The binder, an antibody Fv, covers a mostly helical surface of an HPt domain-containing protein from Edaphobacter, where small alanines lie among charged and aromatic side chains. All structures and binding effects described here are computed, not measured at the bench.

Target: MERGHVRPSAGDSLHLSALELILELIMDQKTEAKVDHLIAELWRKNLPSLRDRLDMLDRAAAEAASGKLTEATRAEAQSIAHKLAGNLGMFGYPKGSEVASKMEHALKTPTSETLLTLTELAKQLRQTLPGL

Starting Fv: VH: EVQLVESGGGLVQPDGSLRLSCAVSGYSSIDLDSMNWIRQAPGKGLEWVASVYFTGSKYYNPSVKGRITISRDDSKNTFYLQMNSLRAEDTAVYYCARFDLSGPGGAFDVWGQGTLVTVSS VL: DIQLTQSPSSLSASVGDRVTITCRASQSISEYGRNYLNWYQQKPGKAPKLLIYAASKLQSGVPSRFSGSGSGTDFTLTISSLQPEDFATYYCQQYYELPYTFGQGTKVEIK

Backbone model:
Amino acid sequence: MERGHVRPSAGDSLHLSALELILELIMDQKTEAKVDHLIAELWRKNLPSLRDRLDMLDRAAAEAASGKLTEATRAEAQSIAHKLAGNLGMFGYPKGSEVASKMEHALKTPTSETLLTLTELAKQLRQTLPGL
Amino acid sequence: EVQLVESGGGLVQPDGSLRLSCAVSGYSSIDLDSMNWIRQAPGKGLEWVASVYFTGSKYYNPSVKGRITISRDDSKNTFYLQMNSLRAEDTAVYYCARFDLSGPGGAFDVWGQGTLVTVSS
Amino acid sequence: DIQLTQSPSSLSASVGDRVTITCRASQSISEYGRNYLNWYQQKPGKAPKLLIYAASKLQSGVPSRFSGSGSGTDFTLTISSLQPEDFATYYCQQYYELPYTFGQGTKVEIK
Repeated sequence: MERGHVRPSAGDSLHLSALELILELIMDQKTEAKVDHLIAELWRKNLPSLRDRLDMLDRAAAEAASGKLTEATRAEAQSIAHKLAGNLGMFGYPKGSEVASKMEHALKTPTSETLLTLTELAKQLRQTLPGL
Repeated sequence: EVQLVESGGGLVQPDGSLRLSCAVSGYSSIDLDSMNWIRQAPGKGLEWVASVYFTGSKYYNPSVKGRITISRDDSKNTFYLQMNSLRAEDTAVYYCARFDLSGPGGAFDVWGQGTLVTVSS
Repeated sequence: DIQLTQSPSSLSASVGDRVTITCRASQSISEYGRNYLNWYQQKPGKAPKLLIYAASKLQSGVPSRFSGSGSGTDFTLTISSLQPEDFATYYCQQYYELPYTFGQGTKVEIK
């Protein structure tokens, strides 16, 4: 099964619409592989930011588990989970996208029951992303 | 460490078909790479044949376009080269090779030992 | 297509000699300070082995007597002190554009 095309999110160093325009303009095989190489470079350069985002989700899960989750932390974690749900599948990690979506939903409409699931979901998210 | 093992080579008649396999083992990290077939006719240099990238994109040398298909089965950590309408000039040792994109620059950093394809004249 | 031409096609040298192999591309294979050229060593009956990537960067596990230089269309592989185990054929390779191509090879023989 192929991994499919992967594109970084709009919050990264390269805007998604710019990548789409490049792909539409490049019809010649000679230049098409340069797009794959660019995508690899963008993923590699964004790994430190990805690690920071995962750490933030872990912090939010810990705060929720201790009953100390603030609205500021909840909103930031929700935004991170939303962006990861949107782009991890495009980088070849559809299971990670699914877990991030569950985290987003728990943070978007929080209940004491759903917030308690965040610790396990954060662990599962890291398990879907080997090499981090 | 990553290891590549080719199989499926052998003797085939002109216009015949053959499927080569490349089994990948030792993966322990994120795969920013392409998997490739590179061939070497007896006493000759190296020729790139086909690639499949981590994005799913596939590319072919014009010399084999229309006769060759590369594919990848991630569930088996295996990729394939389907060769059809074989000709005498396709006689070569076929290597599978990883083109690593995870660091600065790219290169064929891991190679299998090769499998011989002989197209009888 | 980008043609790579190596010089010389073959050479004989003594252990301890400095050996220089050149690779000339039919068009520039450098862009934005990046050099899209690699060097490989191949011994008889064996698969190629990566020596140098990005024109000048030494692959892990490769002896420091190997070095690479150049940019644009002209690239050089140097072996500073030839050893008996360096008997092999050496290939340059470009990945600037498809089809990816190799030089014709330089066979190095030890006297």

Numbering runs sequentially along each chain rather than by an antibody scheme. Binder residues are labelled heavy or light, and all others are the target's. At the start, the heavy loops lie along the helix from E32 to W43, while the light chain reaches K30, A33, H37 and E41.

## Mutant 1

Heavy S29→G/L32→K/T55→A seems to help predicted binding greatly, and this mutant becomes the incumbent. In CDR-H1, the lysine keeps the leucine's packing against A40 and W43 and also hydrogen-bonds to Y93 and the F91 backbone. A long aliphatic stem with a polar tip suits such a site. The glycine backbone also bonds to Y93, while the alanine in CDR-H2 gives up a hydrogen bond to D36. The lysine looks influential, but the contributions cannot be separated.

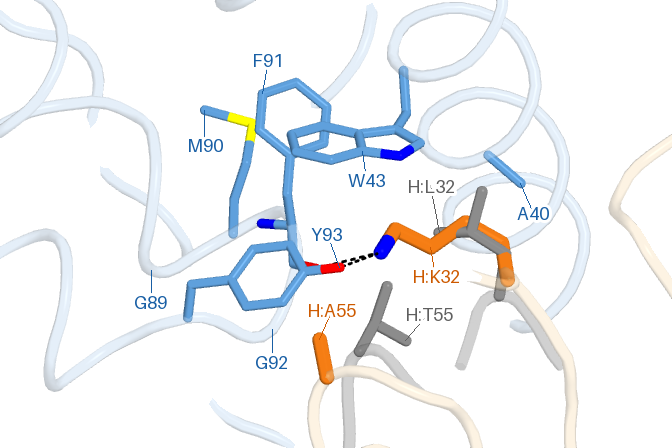
Heavy L32→K/T55→A, with old side chains gray, new ones orange, and target residues including A40, W43, F91 and Y93 blue. Each close-up shows one of several predicted models, with close polar atoms joined by dashes; some don't hold up in repeat predictions, and the text doesn't count them.

## Mutant 2

With heavy K32→Y/Y53→H/F54→V, the modelled interaction suffers badly. The edits replace the lysine that reaches F91, the tyrosine bonded to H37, and the phenylalanine covering D36, I39, A40 and F91. The mutant cannot be placed reliably, so loss of those contacts is only a plausible cause.

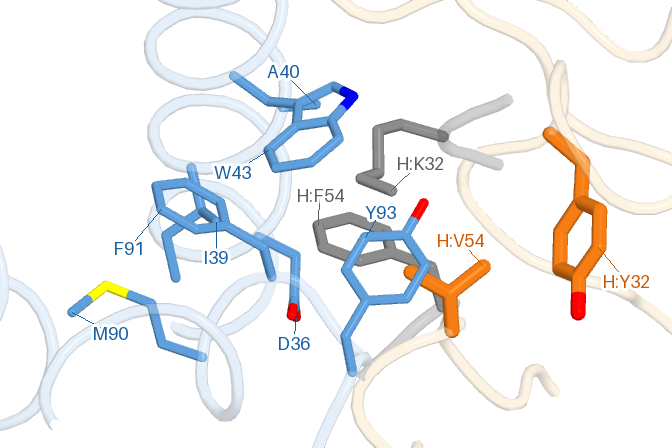
Heavy F54→V/K32→Y, laid onto the earlier pose near target I39, A40, W43 and F91.

## Mutant 3

Once heavy F54→Q/light L98→F is in place, the Fv is predicted to bind far more loosely. No dependable pose emerges. Glutamine probably substitutes poorly for a ring against I39 and F91, though enlarging the CDR-L3 leucine beside A33 may also cost something.

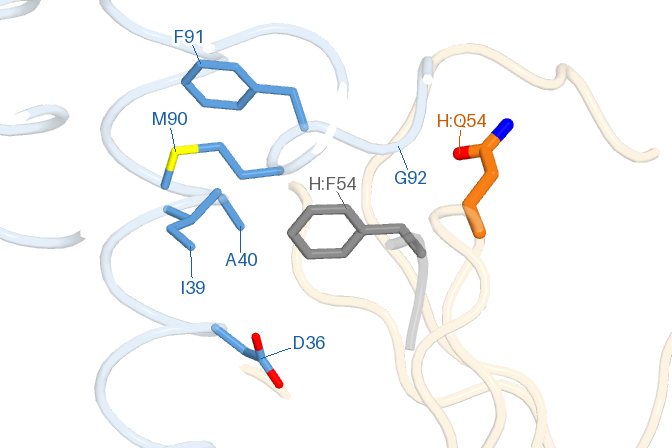
Heavy F54→Q beside target D36, I39, A40 and F91.

## Mutant 4

Heavy Y60→D/light L98→F is expected to weaken the complex considerably. Heavy Y60 has no persistent contact, and the aspartate only grazes Q29. The phenylalanine rests on A33 as the leucine does, so the contacts do not explain the loss.

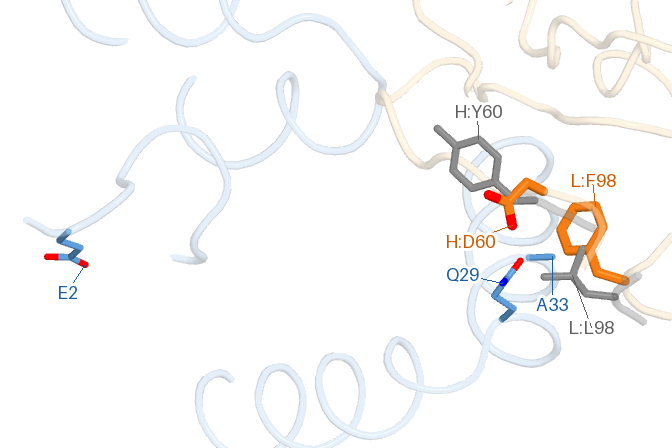
Light L98→F/heavy Y60→D with target Q29 and A33.

## Mutant 5

Compared with the incumbent, heavy K32→L/S102→R produces much looser predicted binding, with no settled pose. Leucine cannot make the lysine's hydrogen bonds to F91 and Y93. The arginine replaces a CDR-H3 serine that brushes R44, where a positive charge might be repelled. Either edit could be responsible.

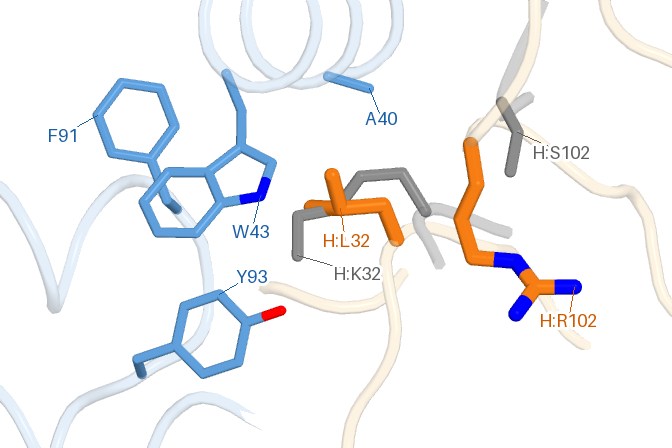
Heavy K32→L/S102→R with target A40, W43, F91 and Y93.

## Mutant 6

In the model, heavy F54→K/heavy Y59→F/light Y96→R renders the binder far less sticky. Its placement is uncertain, but the chemistry suggests reasons. Lysine brings charge to a largely hydrophobic patch, phenylalanine lacks the hydroxyl that bonds to D36 and the E32 backbone, and arginine replaces a ring lying against positively charged K34.

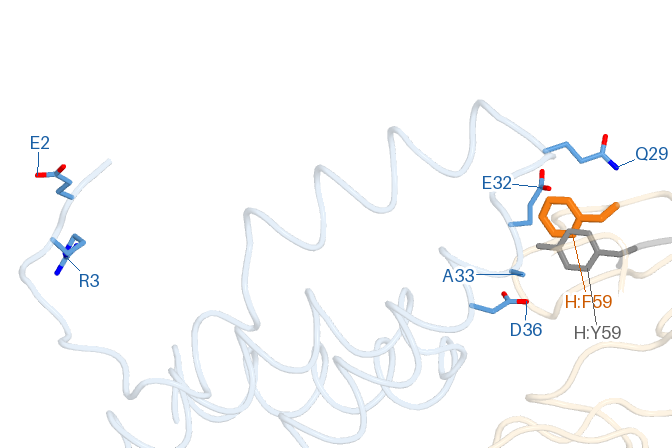
Heavy Y59→F beside target E32, A33 and D36.

## Mutant 7

Heavy Y60→E/heavy L101→E/light R34→N seems to hurt predicted binding severely, and the new contacts are unresolved. Heavy Y60 has little contact to lose, but heavy L101 covers H37 and A40, and light R34 forms a salt bridge with E41. Burying a carboxylate and removing that bridge could both be costly.

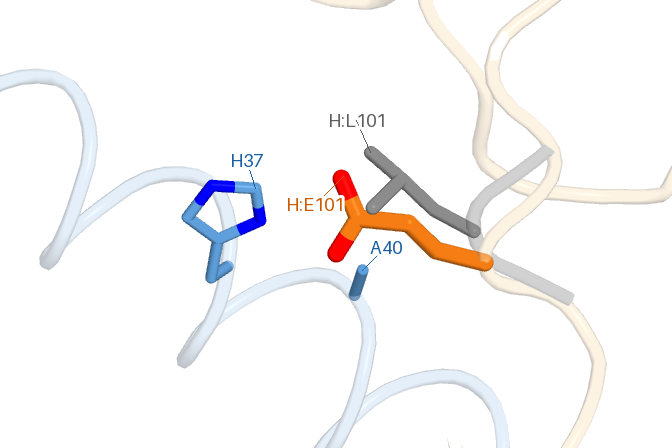
Heavy L101→E beside target H37 and A40.

## Mutant 8

The computed interaction with the heavy Y60→L/L101→M mutant suffers greatly. The methionine keeps H37 but loses A40, suggesting that branched leucine fits this spot better. Light R34 also comes near the like charge of K45. New hydrogen bonds, from the heavy L60 backbone to Q29 and from light Y100 to H37, apparently do not compensate.

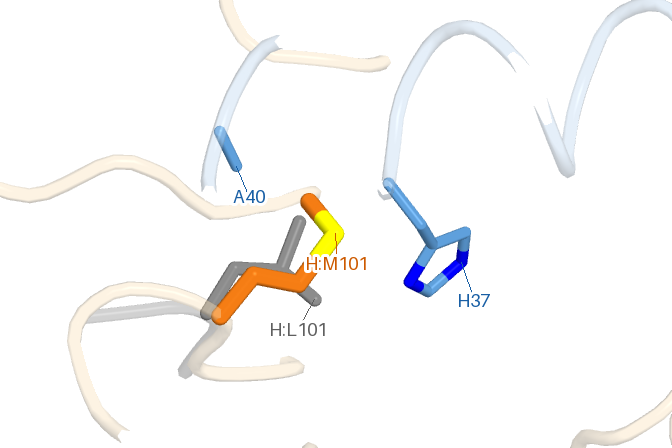
Heavy L101→M beside target H37 and A40.

## Mutant 9

Once it carries heavy G29→Q/light R34→Y/light L98→W, the Fv is predicted to bind much more loosely. Without a trustworthy pose, the reasons are inferred. Tyrosine cannot keep the E41 salt bridge, tryptophan may crowd A33, and replacing glycine may disturb the backbone bond to Y93.

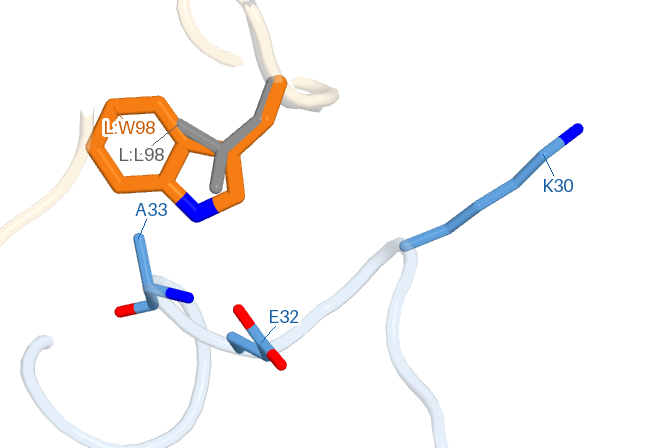
Light L98→W, laid onto the earlier pose near target K30, E32 and A33.

## Mutant 10

Heavy I30→M/heavy Y59→E/light Y95→S is expected to weaken the complex sharply. In the incumbent these residues meet L132, D36 and H37, respectively, but the mutant's geometry is unclear. The glutamate is a natural suspect, since it swaps a hydrogen-bond donor for a negative charge beside acidic E32 and D36.

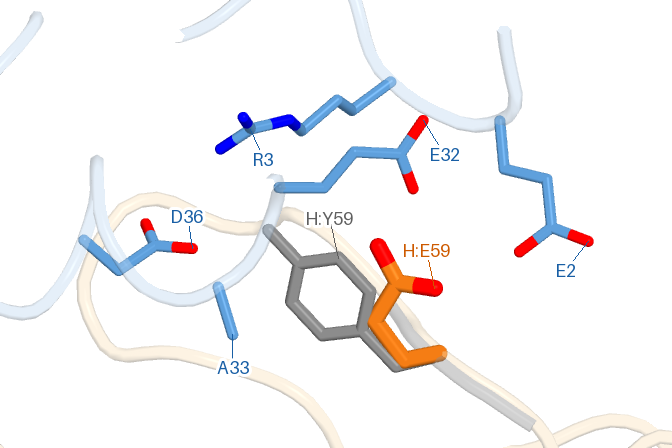
Heavy Y59→E, laid onto the earlier pose near target E32, A33 and D36.

## Mutant 11

Against the incumbent, heavy A55→T/light Y100→F produces looser predicted binding. The restored threonine and heavy S57 both regain hydrogen bonds to D36, yet heavy K32 loses its packing against F91, and heavy F54 against D36. Threonine may be displacing its neighbours. The light-chain ring makes only glancing contact either way, although its lost hydroxyl could still matter.

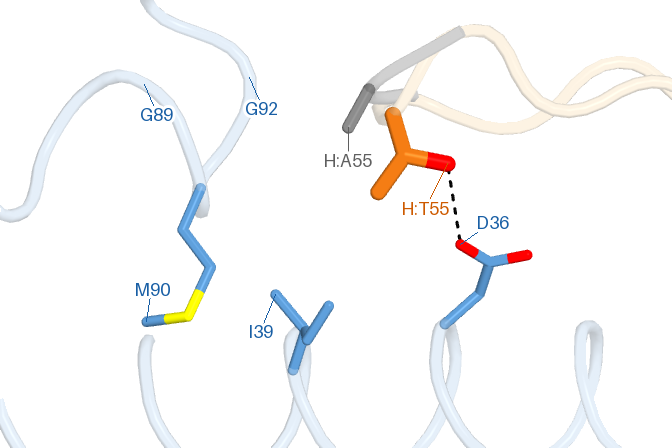
Heavy A55→T with target D36, I39, G89, M90 and G92.

## Mutant 12

Heavy S28→N/P104→D renders the modelled binder stickier, and both edits are carried forward. The asparagine, like the serine, only skims the target near P130. The aspartate grazes R44 as the proline does, perhaps with a favorable charge but without a salt bridge. The gain may be indirect, as heavy K32 now packs against Y93, light L98 meets Q29, and light Y100 bonds to H37.

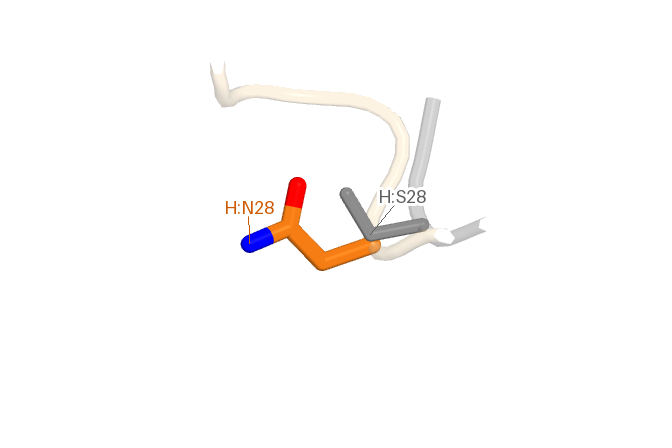
Heavy S28→N, with no target residue near enough to be drawn.

## Mutant 13

Heavy F54→V/heavy L101→Y/light Y100→D seems to hurt predicted binding greatly, and no reliable arrangement is found. Valine is probably too short to span I39, A40 and F91. The other edits both alter the surroundings of H37, enlarging a leucine packed against it and removing a tyrosine bonded to it.

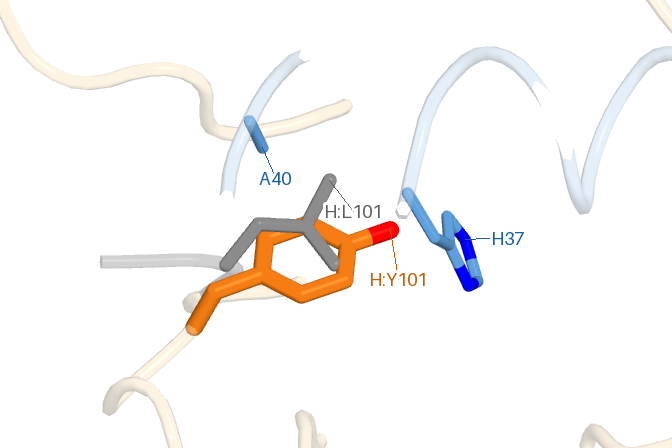
Heavy L101→Y, laid onto the earlier pose near target H37 and A40.

## Mutant 14

With heavy I30→L/light L98→Y, the predicted interaction suffers badly. The isoleucine lies against W43, L47, P130 and L132, with its backbone bonded to W43. Leucine stays on the target's C-terminal tail but loses W43 and L47. Because the light-chain tyrosine retains Q29 and A33, side-chain shape in CDR-H1 is the more evident explanation, though it is not isolated.

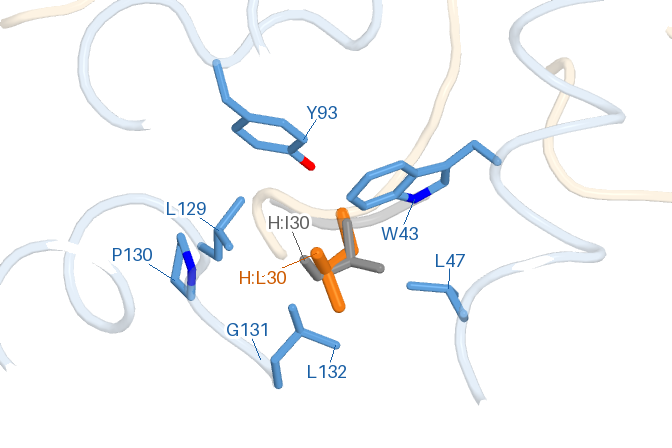
Heavy I30→L among target W43, L47, P130 and L132.

## Mutant 15

Once heavy G103→Q/G106→Y is introduced, the Fv is predicted to bind more tightly, and it becomes the incumbent. Where glycine has no steady contact, the CDR-H3 tyrosine lies against H37 and R44 and hydrogen-bonds to R44. The glutamine loses a backbone bond to R44, but heavy L101 gains one. Light Y95 and light Y100 let go of H37, so the new ring plausibly takes over their role.

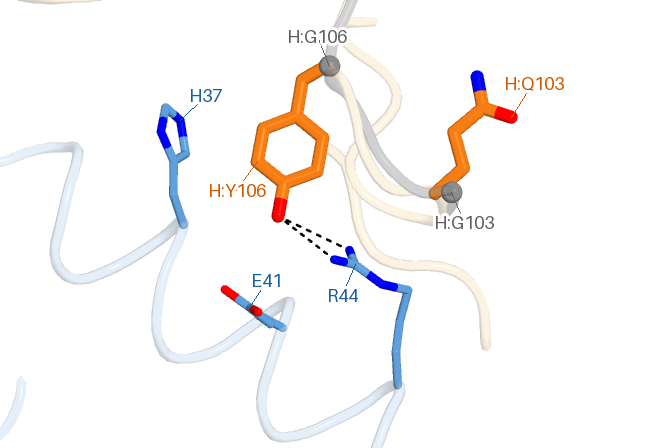
Heavy G106→Y/G103→Q with target H37, E41 and R44.

## What the target wants

The best design overall carries heavy S28→N/S29→G/L32→K/T55→A/G103→Q/P104→D/G106→Y with an unchanged light chain, and its predicted binding is far better than the starting design's.

Final Fv: VH: EVQLVESGGGLVQPDGSLRLSCAVSGYNGIDKDSMNWIRQAPGKGLEWVASVYFAGSKYYNPSVKGRITISRDDSKNTFYLQMNSLRAEDTAVYYCARFDLSQDGYAFDVWGQGTLVTVSS VL: DIQLTQSPSSLSASVGDRVTITCRASQSISEYGRNYLNWYQQKPGKAPKLLIYAASKLQSGVPSRFSGSGSGTDFTLTISSLQPEDFATYYCQQYYELPYTFGQGTKVEIK

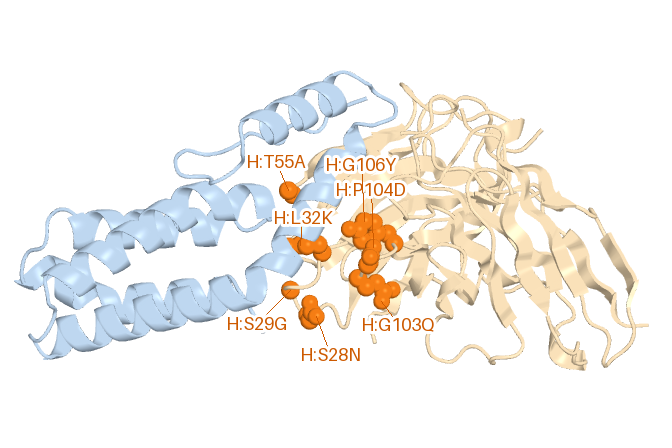
The final complex, with the target pale blue, the binder pale orange, and side chains that differ from the start as orange spheres.

The predictions favor close packing along the helix, supported by well-placed polar groups. CDR-H1 does best with glycine at heavy 29 beside Y93, isoleucine at heavy 30 between W43 and the tail, and lysine at heavy 32 reaching F91 and Y93. In CDR-H2, the preference is for phenylalanine at heavy 54 over I39, A40 and F91, a small alanine at heavy 55, and tyrosines at heavy 53 and 59 bonded to H37 and D36. In CDR-H3, leucine at heavy 101 and tyrosine at heavy 106 cover H37, A40 and R44. The light chain supplies complementary charge: light D1 and light E97 for K30, light E31 for K34, and light R34 for E41.

The predictions disfavor designs with small or polar residues at heavy 54, no hydroxyl at heavy 59, aromatics at light 98, or substitutes for heavy K32, heavy L101 or light R34. Extra hydrogen bonds do not appear to make up for lost packing. Every mutant combines edits, so each of these single-position preferences remains an inference.